User: What is the target, and where does the binder sit?

Model: It is a YlxR domain-containing protein from Actinomycetes. The site combines a helix rich in basic residues with the proline-containing loop that follows it. Structures and binding outcomes here are all predicted, not measured.

User: Here is the target: MTKSADARPGKARERTCIGCRKRSSPADLLRMTVSGGPGSLTVLPDPDRRAPGRGAHLHPATECFDLAVRRKAFPRAFKVPGPLDVTGLREYVAQRDM

And the starting minibinder: SKKYRRAIKRLVKNGAKPKPMIRLLKALRKKLKDNPKVVDDIDFYIKYLKKKATPESIEVVIALYEDLAEYDLDNIDYDKYINQ

Co-folded model of the target and the binder:
Amino acid sequence: MTKSADARPGKARERTCIGCRKRSSPADLLRMTVSGGPGSLTVLPDPDRRAPGRGAHLHPATECFDLAVRRKAFPRAFKVPGPLDVTGLREYVAQRDM
Amino acid sequence: SKKYRRAIKRLVKNGAKPKPMIRLLKALRKKLKDNPKVVDDIDFYIKYLKKKATPESIEVVIALYEDLAEYDLDNIDYDKYINQ
């Protein structure tokens, strides 16, 4: 009997896009991290997946970015106390979405 | 959880004040104590609401309440925690 828990093989671990909430291959998702200090937190794209710390994932599409903003997904994913600057991330995603 | 969702709506209708929100988070923490990830989230937002309750942080906690609706939370006396 196959595993009913839908345990994927360890080859391509799926991640959840925090905008649309759908699971996708990590290759289709942009990893993001938070940088800065208290009162000055910024969400940065991490396309090379080298930045340390807590990461979250997003389809690099404007639709998914807008969903994440509307659903308060950035502060929840990063467990931060207040507003996050997503301006640079928005520009990055817009360039890749064309 | 019908009762829980009604309680959240009532809390928001009453102005989403930090003190009732903290009381509810504490009650949820006790009910969900065997879920370490949930307890971590709750402890973080209790601490934050106590220190600096901004409109944005209140909206984030409301979104956390919505995530918790997947648990069976109808066996709590919400009137005890949500009264103004």

How do they meet?

Model: Through the binder's third and fourth helices. Its D41, E59 and D67 form salt bridges with the target's K79, K72 and R76, respectively. Binder F44, Y48, E56 and V60 lie against the target stretch from P75 to P83.

User: What is your estimate: does the binder substitution L64A strengthen, weaken or preserve binding?

Model: Preserves it, by this estimate. Leucine and alanine both just graze target R76 from helix 4, so the extra bulk seems to matter little here. Binder D67 gains a salt bridge to target R71, but the starting design remains the incumbent, the best so far.

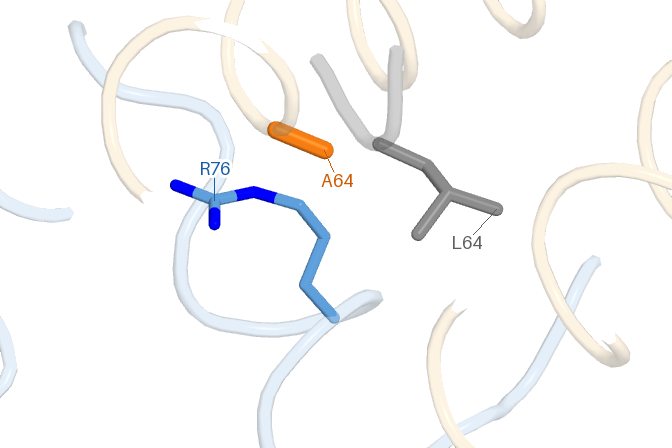
L64A near target R76, with the old side chain gray, the new one orange and target residues blue. The close-ups each come from a single predicted structure, whose polar contacts are dashed; the text goes by what most predictions agree on, which may be fewer bonds.

User: Is predicted binding better after Y45W, or not?

Model: Better, yes. On helix 3, tyrosine only brushes the target's P75, R76, K79 and V80, whereas tryptophan settles against R76 and P81. Its broader ring probably suits the flat arginine group and the proline ring. Although binder D41 loses its bridge to K79, this variant becomes the incumbent.

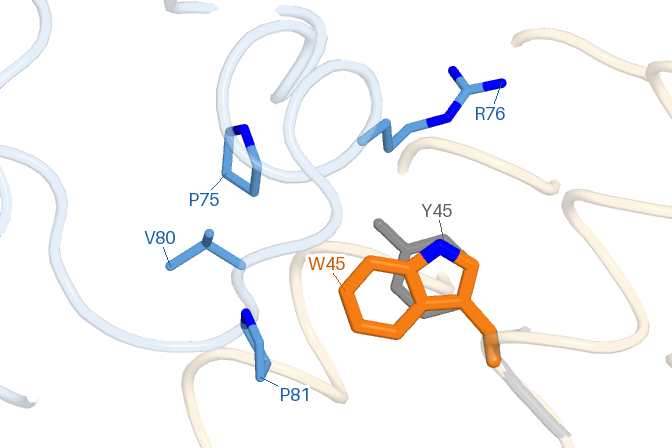
Y45W with target P75, R76, V80 and P81, the old binder overlaid on the new pose.

User: State how E56F alters the modelled interaction.

Model: It is enhanced. Glutamate on helix 4 hardly reaches the target's P81 and P83, while phenylalanine rests against P75, P81, G82 and P83. An aromatic face likely suits this uncharged patch better than a carboxylate does. F56 is carried forward alongside W45.

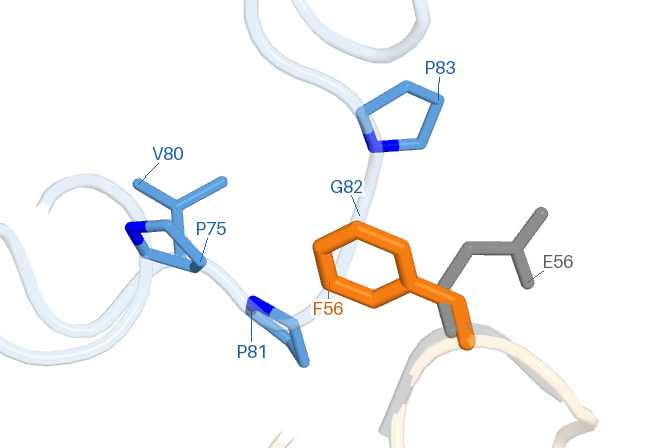
E56F with target P75 and V80 through P83.

User: Is the F56M variant expected to bind more strongly or weakly than the incumbent?

Model: Far more weakly. Phenylalanine's fit against the target prolines gives way to a complex that cannot be modelled reliably. Methionine is nonpolar too, so a flat, rigid ring may be what counts.

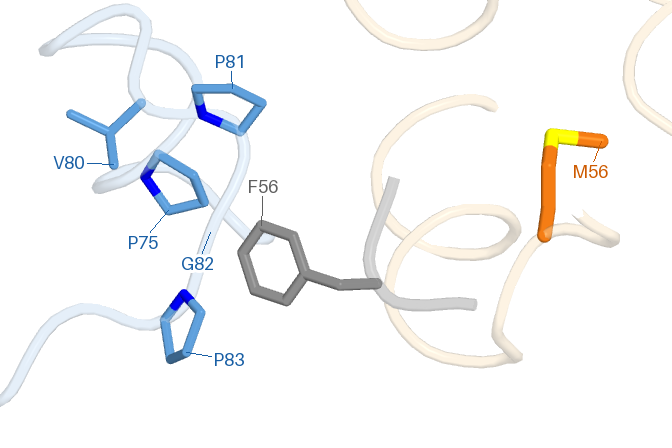
F56M overlaid on the earlier design's pose, with target P75 and V80 through P83.

User: Is L64K a neutral change for predicted binding?

Model: No, it's highly detrimental. In the incumbent, leucine leans on target R76; with lysine, no dependable binding arrangement emerges. A positive charge beside that arginine is plausibly repelled.

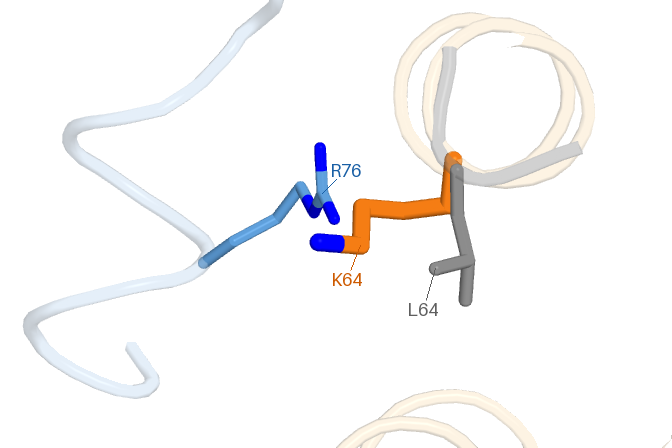
L64K overlaid on the earlier design's pose, beside target R76.

User: Would you estimate that L64E strengthens, weakens or preserves binding?

Model: Weakens it greatly, by this estimate. Glutamate keeps leucine's contact with target R76 and adds a salt bridge. However, binder D41 switches from R76 to target K79, D40 loses K79, and W45 leaves target P81. The new charge may compete for R76 and unsettle its neighbours.

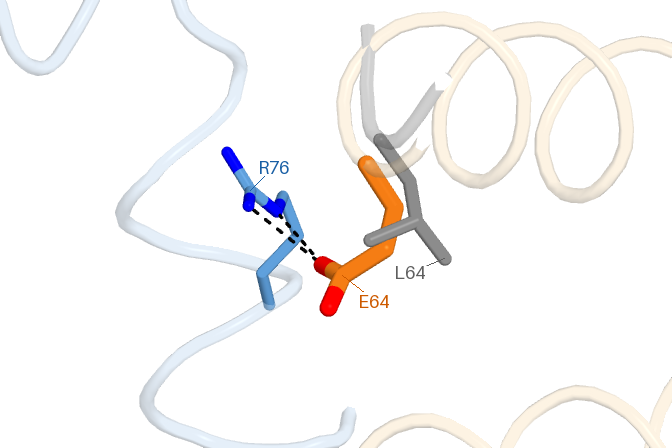
L64E beside target R76.

User: Is computed binding better after F56G, or not?

Model: Not. It's much worse. Glycine makes no lasting target contact where phenylalanine covered the prolines, and it may also loosen helix 4. Binder W45 comes off target R76, though D67 moves against that arginine.

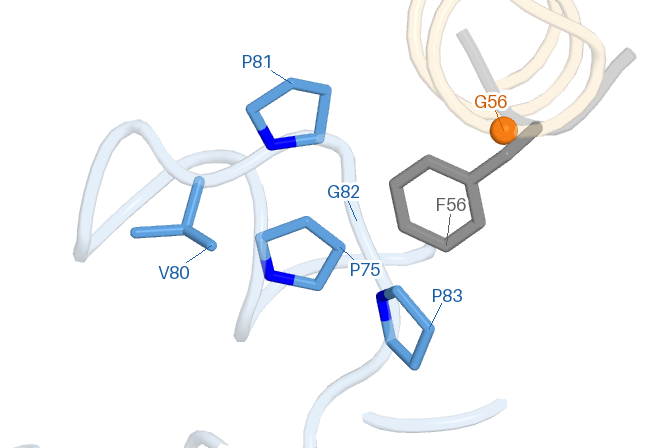
F56G with target P75 and V80 through P83.

User: How does Y48V alter the predicted interaction?

Model: It is greatly enhanced. Tyrosine on helix 3 touches target P81 and hydrogen-bonds to its backbone; valine keeps only the nonpolar contact. Meanwhile, binder W45 reaches target P75, V60 reaches K72, and A63 reaches R71. The smaller side chain may let both helices seat more closely. The new incumbent carries W45, V48 and F56.

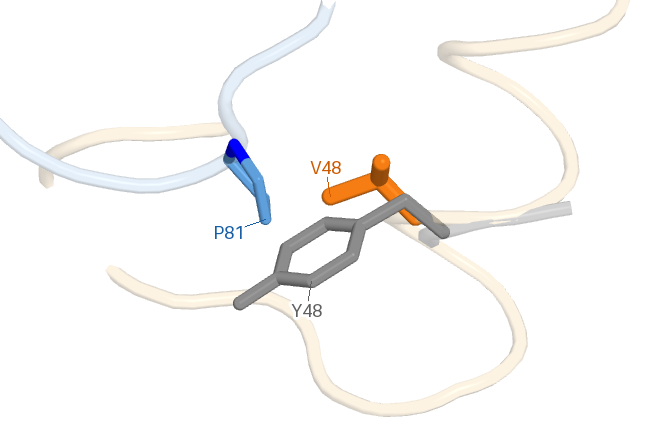
Y48V beside target P81.

User: Is the W45M variant modelled as stronger or weaker than that incumbent?

Model: Much weaker. Tryptophan spans the target's P75, R76 and P81, but with methionine the binder's placement becomes uncertain. A slim, flexible chain probably cannot replace that wide surface.

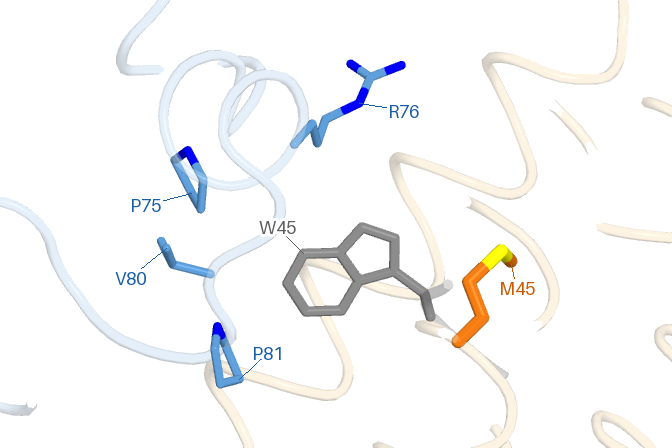
W45M with target P75, R76, V80 and P81.

User: Is V60Q expected to be neutral for binding?

Model: No, it's very detrimental. Valine on helix 4 nestles among the target's K72, P75 and R76, and glutamine yields no convincing complex. This spot likely needs something compact and nonpolar against the proline and the hydrocarbon stems of the basic residues.

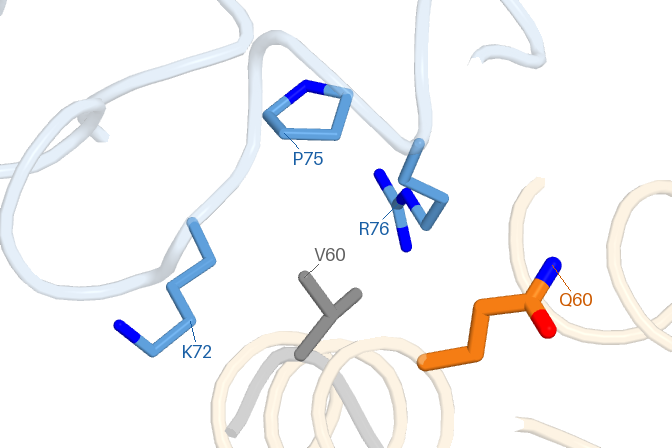
V60Q with target K72, P75 and R76.

User: By your estimate, does L64F strengthen, weaken or preserve binding?

Model: Weakens it sharply, by this estimate. Phenylalanine touches target R76 as leucine does, but binder D41 trades R76 for target K79, W45 loses target P75, and V60 loses K72. The ring may crowd the interface.

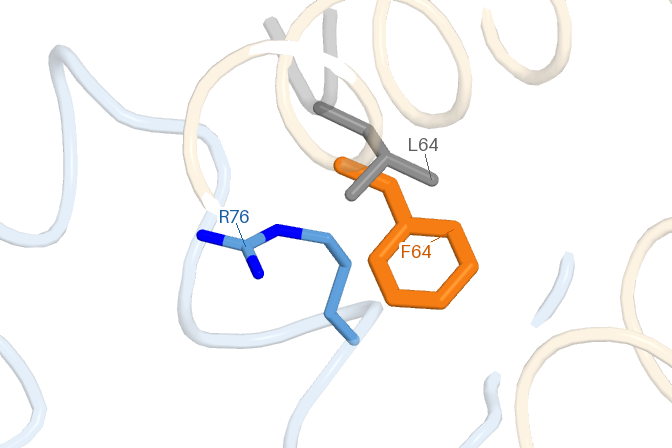
L64F beside target R76.

User: Is predicted binding better after L64Y, or not?

Model: Not. It's worse. Tyrosine also retains the contact with target R76, and binder D41 again shifts to K79, while V60 and A63 part from target K72 and R71. Crowding fits here too, though the contacts don't explain why tyrosine costs less than phenylalanine.

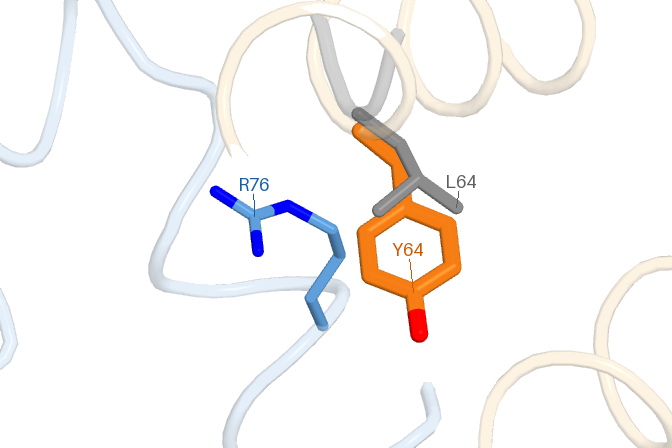
L64Y beside target R76.

User: State what D67Y does to the computed interaction.

Model: It is severely diminished. Aspartate on helix 4 forms salt bridges with the target's R21, R71 and R76; with tyrosine, the model finds no trustworthy fit. That arginine cluster seems to need a negative charge.

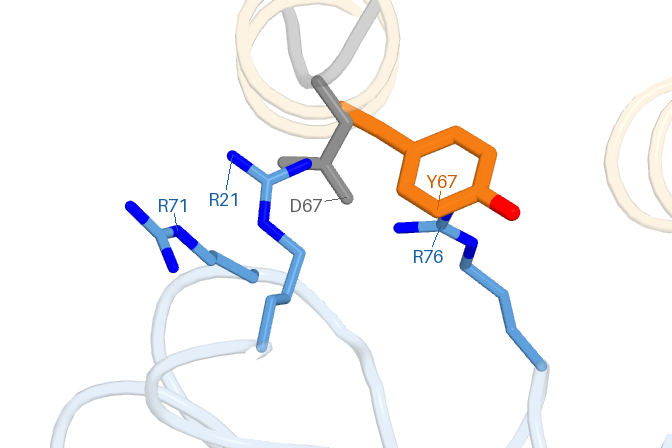
D67Y overlaid on the earlier design's pose, with target R21, R71 and R76.

User: Is the W45Y variant predicted to be stronger or weaker than the incumbent?

Model: Weaker. Tyrosine keeps target R76 and hydrogen-bonds to the backbone of V80, but gives up P75 and P81. Binder F44 gains target V80, while V60 loses P75 and A63 loses R71. As before, the larger ring appears to fit better.

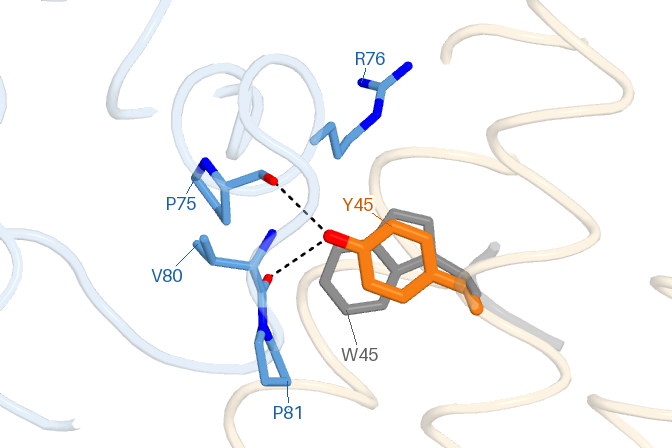
W45Y with target P75, R76, V80 and P81.

User: Is K37W neutral as far as modelled binding goes?

Model: Yes, neutral. Lysine on helix 3 sits near the like-charged target R23. Tryptophan instead touches the target's K3 and D6, hydrogen-bonding to D6. Contacts with this possibly mobile chain end may be worth little, and K37 stays.

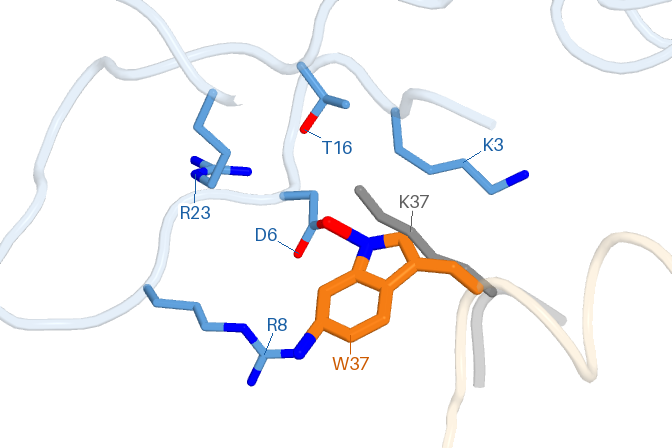
K37W with target K3, D6, R8, T16 and R23.

User: What is your estimate for E70W: is binding strengthened, weakened or preserved?

Model: Preserved, by this estimate. On helix 4, glutamate's salt bridge with target R21 is exchanged for tryptophan lying against the same arginine, perhaps an even trade. The incumbent stands.

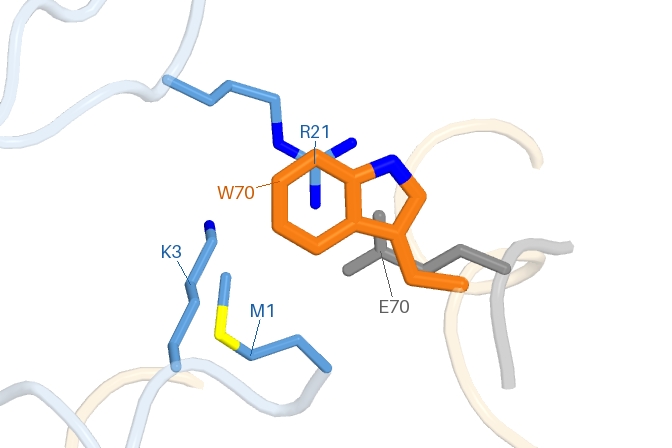
E70W with target M1, K3 and R21.

User: Which design is best overall?

Model: The one with Y45W, Y48V and E56F. It is predicted to bind far better than the start, with a confidently modelled interface.

Its sequence is: SKKYRRAIKRLVKNGAKPKPMIRLLKALRKKLKDNPKVVDDIDFWIKVLKKKATPFSIEVVIALYEDLAEYDLDNIDYDKYINQ

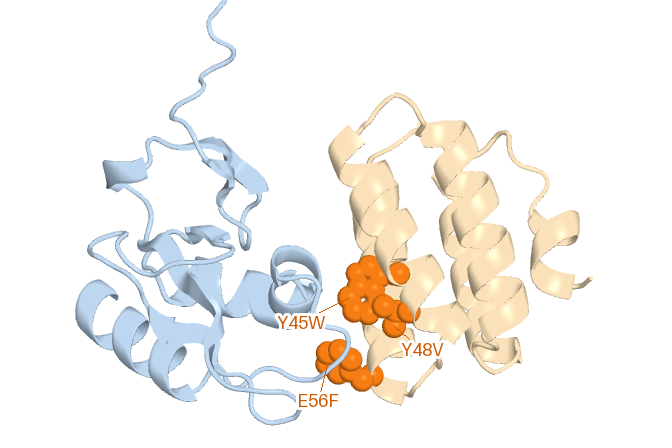
The final complex, with the target pale blue, the binder pale orange and side chains that differ from the start as orange spheres.

User: What does this target want from a binder?

Model: The predictions favor aromatic rings over the target's prolines: tryptophan at binder position 45, across P75, R76 and P81, and phenylalanine at 56, against P75 and P81 through P83. They favor compact valines at 48 and 60, and aspartate at 67 among target R21, R71 and R76. Leucine suits 64, where alanine is tolerated in the starting design. Binder D40, D41 and E59 supply further salt bridges, though they go untested, while 37 and 70 look more permissive.

The predictions argue against methionine in place of either ring, glycine at 56, glutamine at 60, tyrosine at 45, 48 or 67, and charged or aromatic residues at 64. An added salt bridge or hydrogen bond appears to be a poor bargain when it disturbs the surrounding fit.